# Tuning a minibinder against a PadR-family regulator

Target, a PadR N-terminal domain-containing transcription regulator from Micrococcales: MSDDEVKSVWPATWTRAALGTAVLASLENGALHGYGIAQAVNELGFGRPKGGSLYPLLTGLENDGAVIAQWEQGQNGPGKRNYALTPHGHSRLHEERRAWHALANSLGAQKPDTDNDSDPQGMKP

Starting minibinder, 64 residues: QPPTEEEMEKMVDKAFEKYLKKGGKVKSEEDIEDILEKENEDYMDEEQYKLMIEGFKKRLKAAQ

The site combines a helical face of the target (G34, Y35, A38 and the stretch from G51 to T59) with a strand-and-loop region (W71, P78, K80, R81 and Y83). Target R48 and K50 add positive charge beside the helices. Below, target residues are labelled as such, and all others belong to the binder.

The structures and binding outcomes are computational estimates, and none has been measured.

## Around target W71 and Y55

Round 1 tries P2V, which ranks far lower than the starting design. P2, in the N-terminal loop, rests against target W71, whereas the valine variant has no reliable modelled placement. Both side chains are nonpolar, so proline's ring shape or backbone rigidity probably matters.

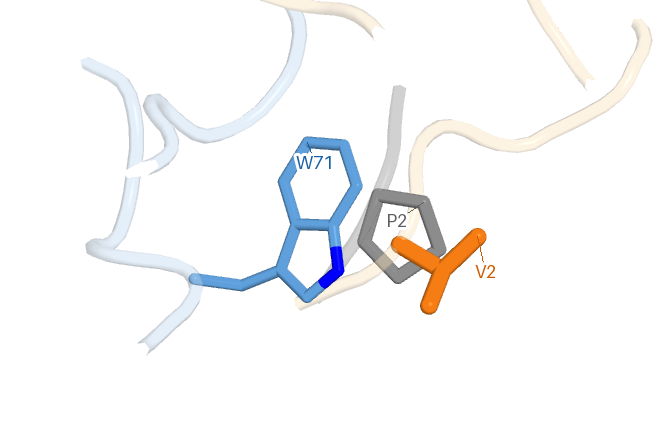
P2V beside target W71, with the old side chain in gray, the new one in orange and target residues in blue. In every panel, a dashed line is a polar contact in that particular model; the description keeps to bonds found in a majority of the models.

In round 2, P3S/E7R is predicted to weaken binding sharply. P3 lies against target W71 and P78, and E7 in helix 1 also meets target P78. The mutant cannot be positioned with confidence. Losing a rigid ring or reversing a charge could each be responsible.

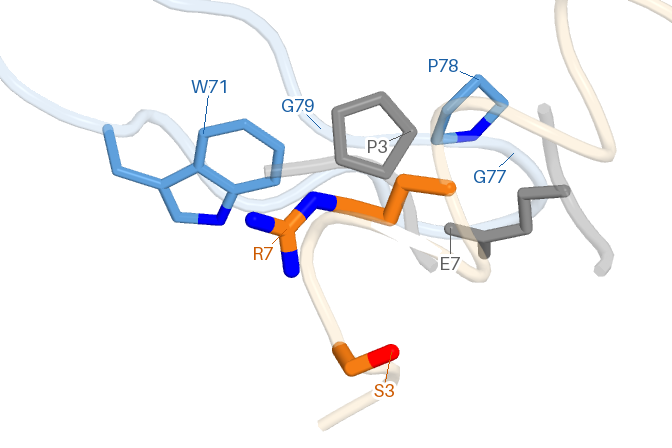
P3S/E7R with target W71, G77, P78 and G79.

Round 3, D45F/Y49L, comes out far behind in the prediction. Loop residue D45 contacts target W71 and R81. Y49 in helix 3 covers target G51, G52 and Y55, and hydrogen-bonds to the backbone of target G52. Leucine cannot make that bond, and phenylalanine removes an acid beside an arginine. The resulting complex is uncertain, and neither mutation can be singled out. The starting sequence remains the working design.

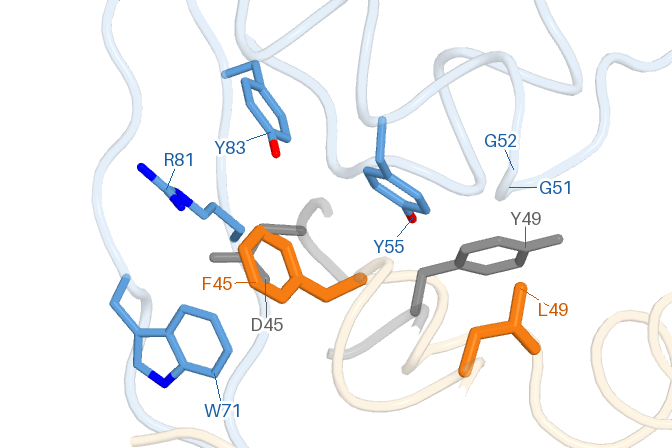
D45F/Y49L with target G51, G52, Y55, W71, R81 and Y83.

## The N-terminus and the interface rim

Round 4 introduces Q1S/E37D, which ranks higher and becomes the working design. Position 1 grazes target W71 and G79 before and after. E37 brushes target R48 and P49, while the shorter D37 has no consistent partner. Elsewhere, K38 gains contact with target R48, and Y49 loses its hydrogen bond to target G52. These shifts do not clearly explain the gain or show which mutation supplies it.

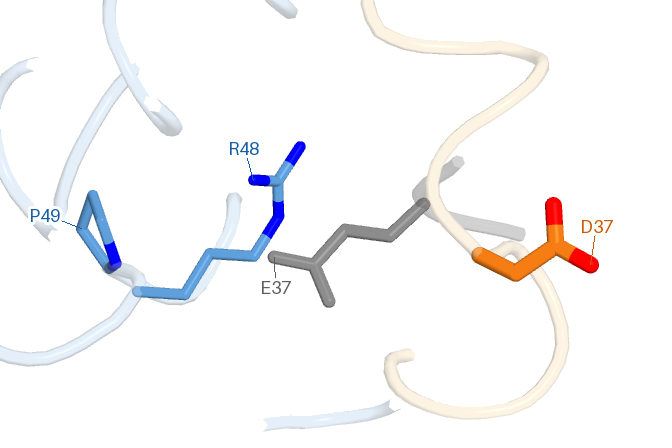
E37D near target R48 and P49.

S1T/E30D, in round 5, is expected to hurt and is dropped. Threonine adds a faint contact with target Q73, and position 30 in helix 2 only skims target K50 with either acid. Such marginal contacts leave the setback unexplained.

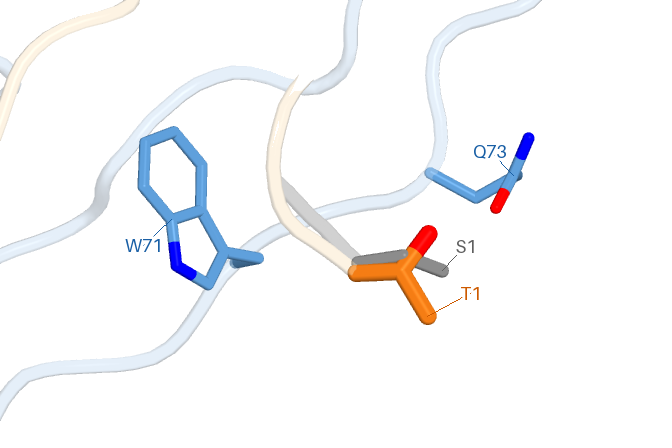
S1T near target W71 and Q73.

Round 6 tests M8I and leaves the ranking about unchanged. Neither hydrophobic side chain at this helix 1 position engages the target steadily, which fits the result. M8 stays.

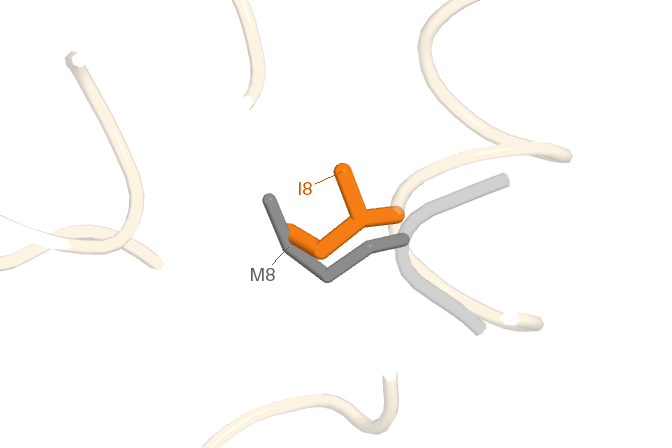
M8I, with no target residue close enough to draw.

## The central loop and its flanking helices

With E41M in round 7, the design is predicted to bind more tightly. E41 touches target Y35 and forms a salt bridge with target R48. Methionine gives up that bridge but settles among target G34, Y35, A38, L54 and Y55, keeping the backbone hydrogen bond to target Y55. This largely nonpolar patch seems to suit a flexible hydrophobic chain better than a carboxylate. Nearby, D42 gains a hydrogen bond to the backbone of target G34, while M44 loses one to target Y83. M41 is carried forward.

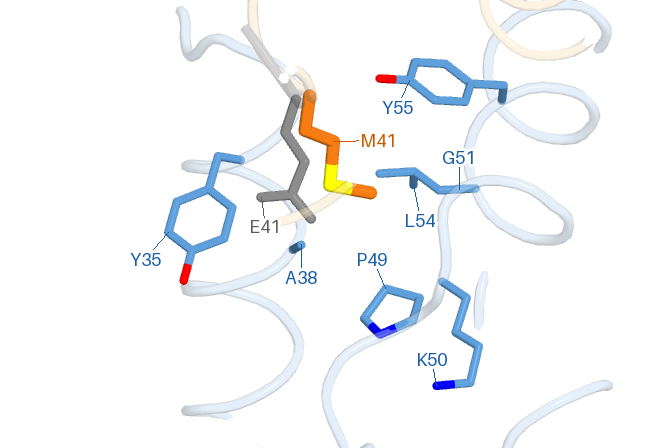
E41M among target Y35, A38, P49, K50, G51, L54 and Y55.

Round 8 makes M52F, which comes out ahead in the prediction and joins the working design. Neither residue at this helix 3 position holds a contact with the target, so the effect is presumably indirect, perhaps through the binder's own packing. E33 gains a hydrogen bond to the backbone of target G51, the L36 backbone bonds to target R48, and K38 meets target Y35. In exchange, D34 loses its salt bridge to target K50, D37 a hydrogen bond to target G51, and M41 its contact with target A38.

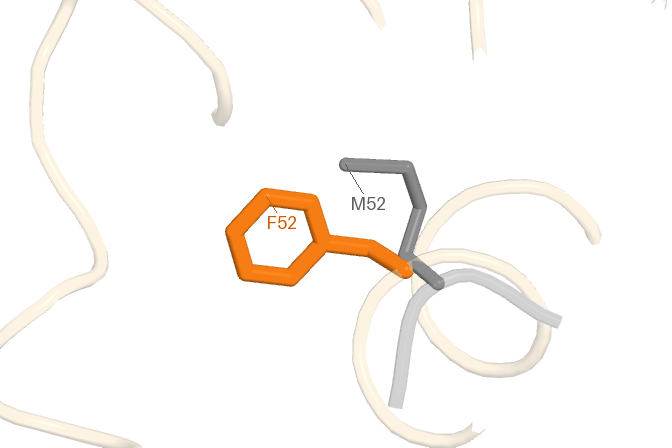
M52F, with no target residue near enough to show.

In round 9, Q48S is expected to hurt considerably. Q48 reaches from helix 3 to lie against target W71, which serine scarcely reaches. The D45 salt bridge to target R81 and the L36 bond to target R48 also disappear. D45 picks up contact with target W71, but that apparently cannot replace the longer glutamine, so Q48 stays.

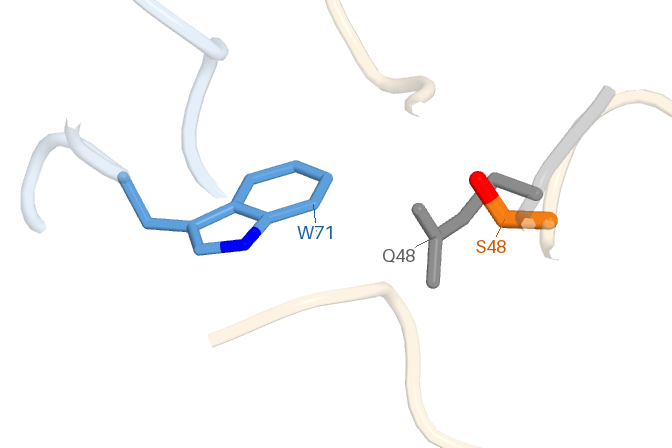
Q48S beside target W71.

Round 10, E30M, ranks about level and is not kept. In the working design, position 30 has no lasting target contact, and methionine creates none. Its charge appears dispensable here.

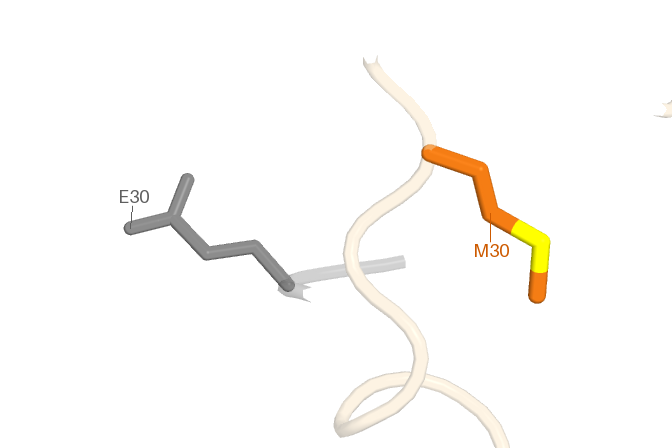
E30M, with the old binder laid onto the new pose and no target residue close enough to draw.

M41F, in round 11, is predicted to bind much more weakly. Phenylalanine retains the contacts with target G34 and Y35 and the backbone bond to target Y55, and even adds target A38. However, L36 loses its bond to target R48. The rigid ring may shift the loop where methionine can bend to fit, so hydrophobicity alone seems insufficient. The working design keeps M41.

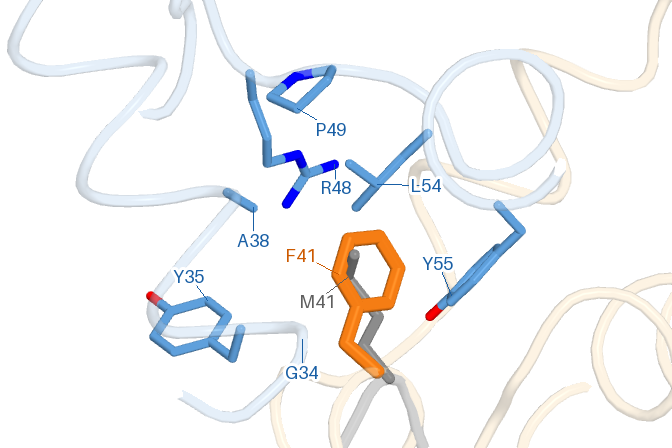
M41F among target G34, Y35, A38, R48, P49, L54 and Y55.

## The N-terminal tip and loop positions 37 to 42

Round 12 tries S1M, with essentially no predicted effect. Serine lightly brushes target W71, E72 and G79, and methionine still only grazes target W71 and G79. The extra nonpolar surface finds no firm partner, and S1 remains.

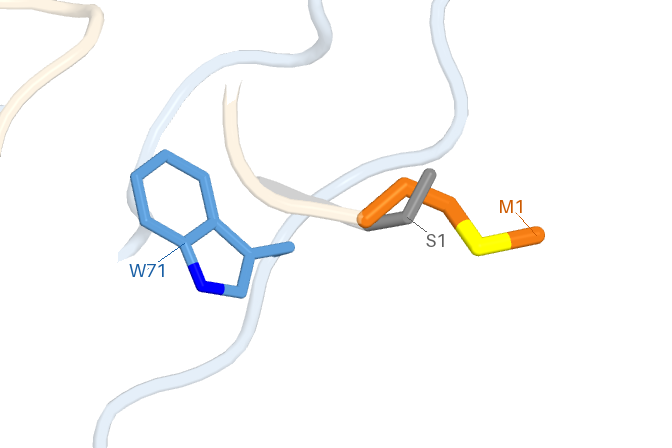
S1M near target W71.

Round 13 combines D37E/M41Q and ranks far lower, so neither is kept. E37 loses the light contacts D37 makes with target Y35 and R48. Q41 retains target Y35 and the backbone bond to target Y55, but loses target G34. The L36 bond to target R48 and the D45 bridge to target R81 also go. A polar amide may suit the patch less well than methionine, but this pair cannot establish that.

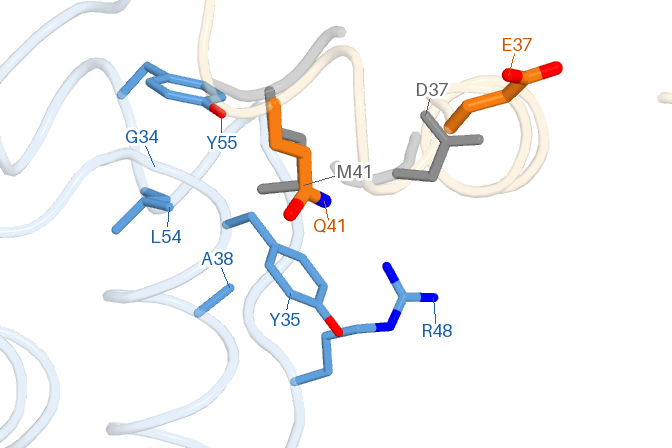
D37E/M41Q with target G34, Y35, A38, R48, L54 and Y55.

For S1K in round 14, the prediction is roughly a tie, and serine stays. Lysine, like serine, only skims target W71 and G79, suggesting that the tip tolerates added charge as well as size.

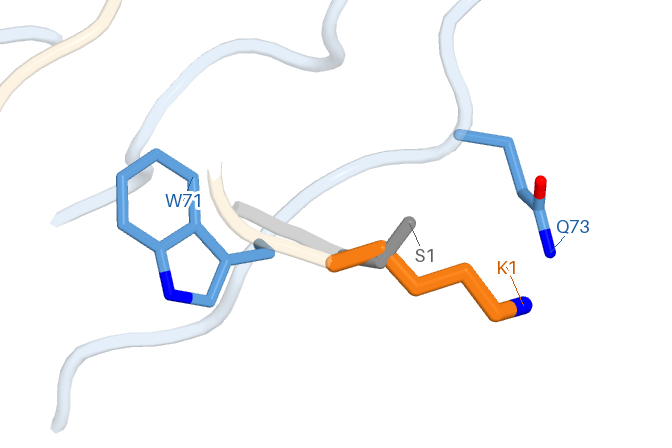
S1K near target W71 and Q73.

Round 15 makes D42G, which is predicted to weaken binding greatly. D42 sits against target H33, forms a salt bridge with target K80 and hydrogen-bonds to the backbone of target Y35. Glycine preserves only the backbone-to-backbone bond with target R81, and L36 again loses its bond to target R48. Removing the carboxylate probably removes an anchor, and glycine may also loosen the loop. D42 is retained.

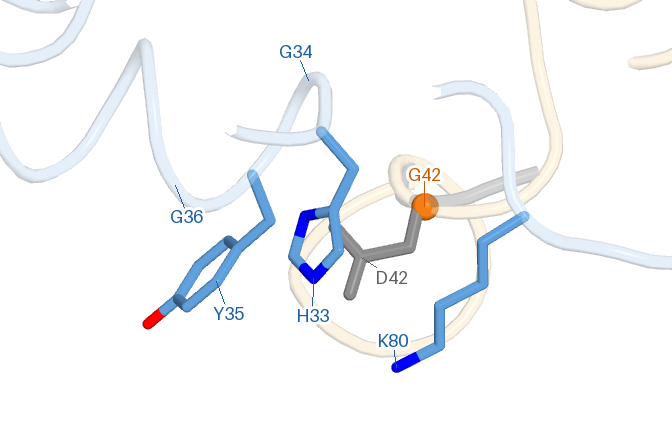
D42G with target H33, G34, Y35, G36 and K80.

In round 16, D37E alone comes out far behind in the prediction and is discarded. The charge is unchanged, but the longer side chain loses the faint contacts with target Y35 and R48. Those hardly explain so large a drop, and aspartate may instead support the loop's shape. This reversal suggests that E37D contributed to the gain in round 4. It also means round 13 cannot be blamed on M41Q.

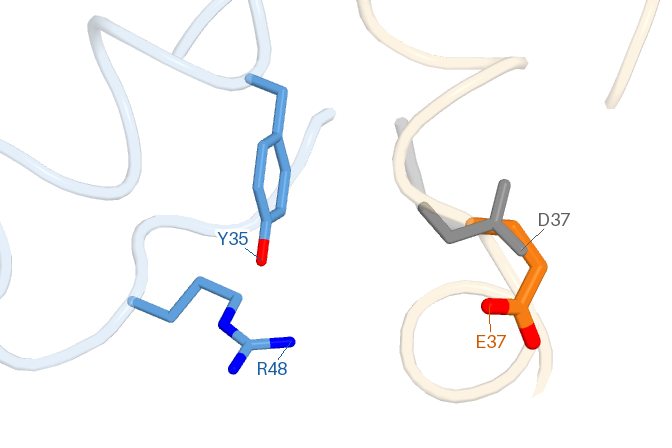
D37E near target Y35 and R48.

## The whole interface

The best design carries Q1S/E37D/E41M/M52F, ranks far higher than the start and has a confidently predicted interface.

Its sequence: SPPTEEEMEKMVDKAFEKYLKKGGKVKSEEDIEDILDKENMDYMDEEQYKLFIEGFKKRLKAAQ

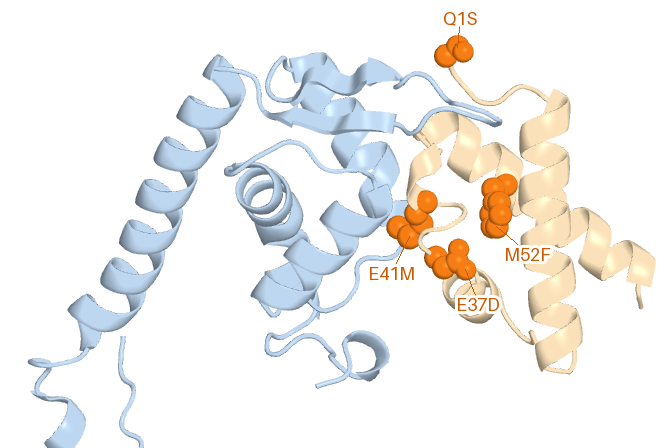
The whole final complex, with the target in pale blue, the binder in pale orange and side chains that differ from the start as orange spheres.

The predictions favor a central loop with flexible, nonpolar methionine at 41 against target G34 and Y35, aspartate at 42 linking target K80 and the target Y35 backbone, and the shorter acid at 37. Around target W71, they favor proline at 2 and the reach of glutamine at 48. Phenylalanine at 52 is expected to help indirectly.

P3, E7, D45 and Y49 look worth preserving, although they were changed only in pairs. E33, Y43, M44 and E46 also line the modelled interface but remain untested. Positions 1, 8 and 30 tolerate the single mutations tried, with no predicted gain. The changes to avoid, according to the predictions, are valine at 2, glutamate at 37, glutamate or phenylalanine at 41, and trimming the side chains at 42 or 48.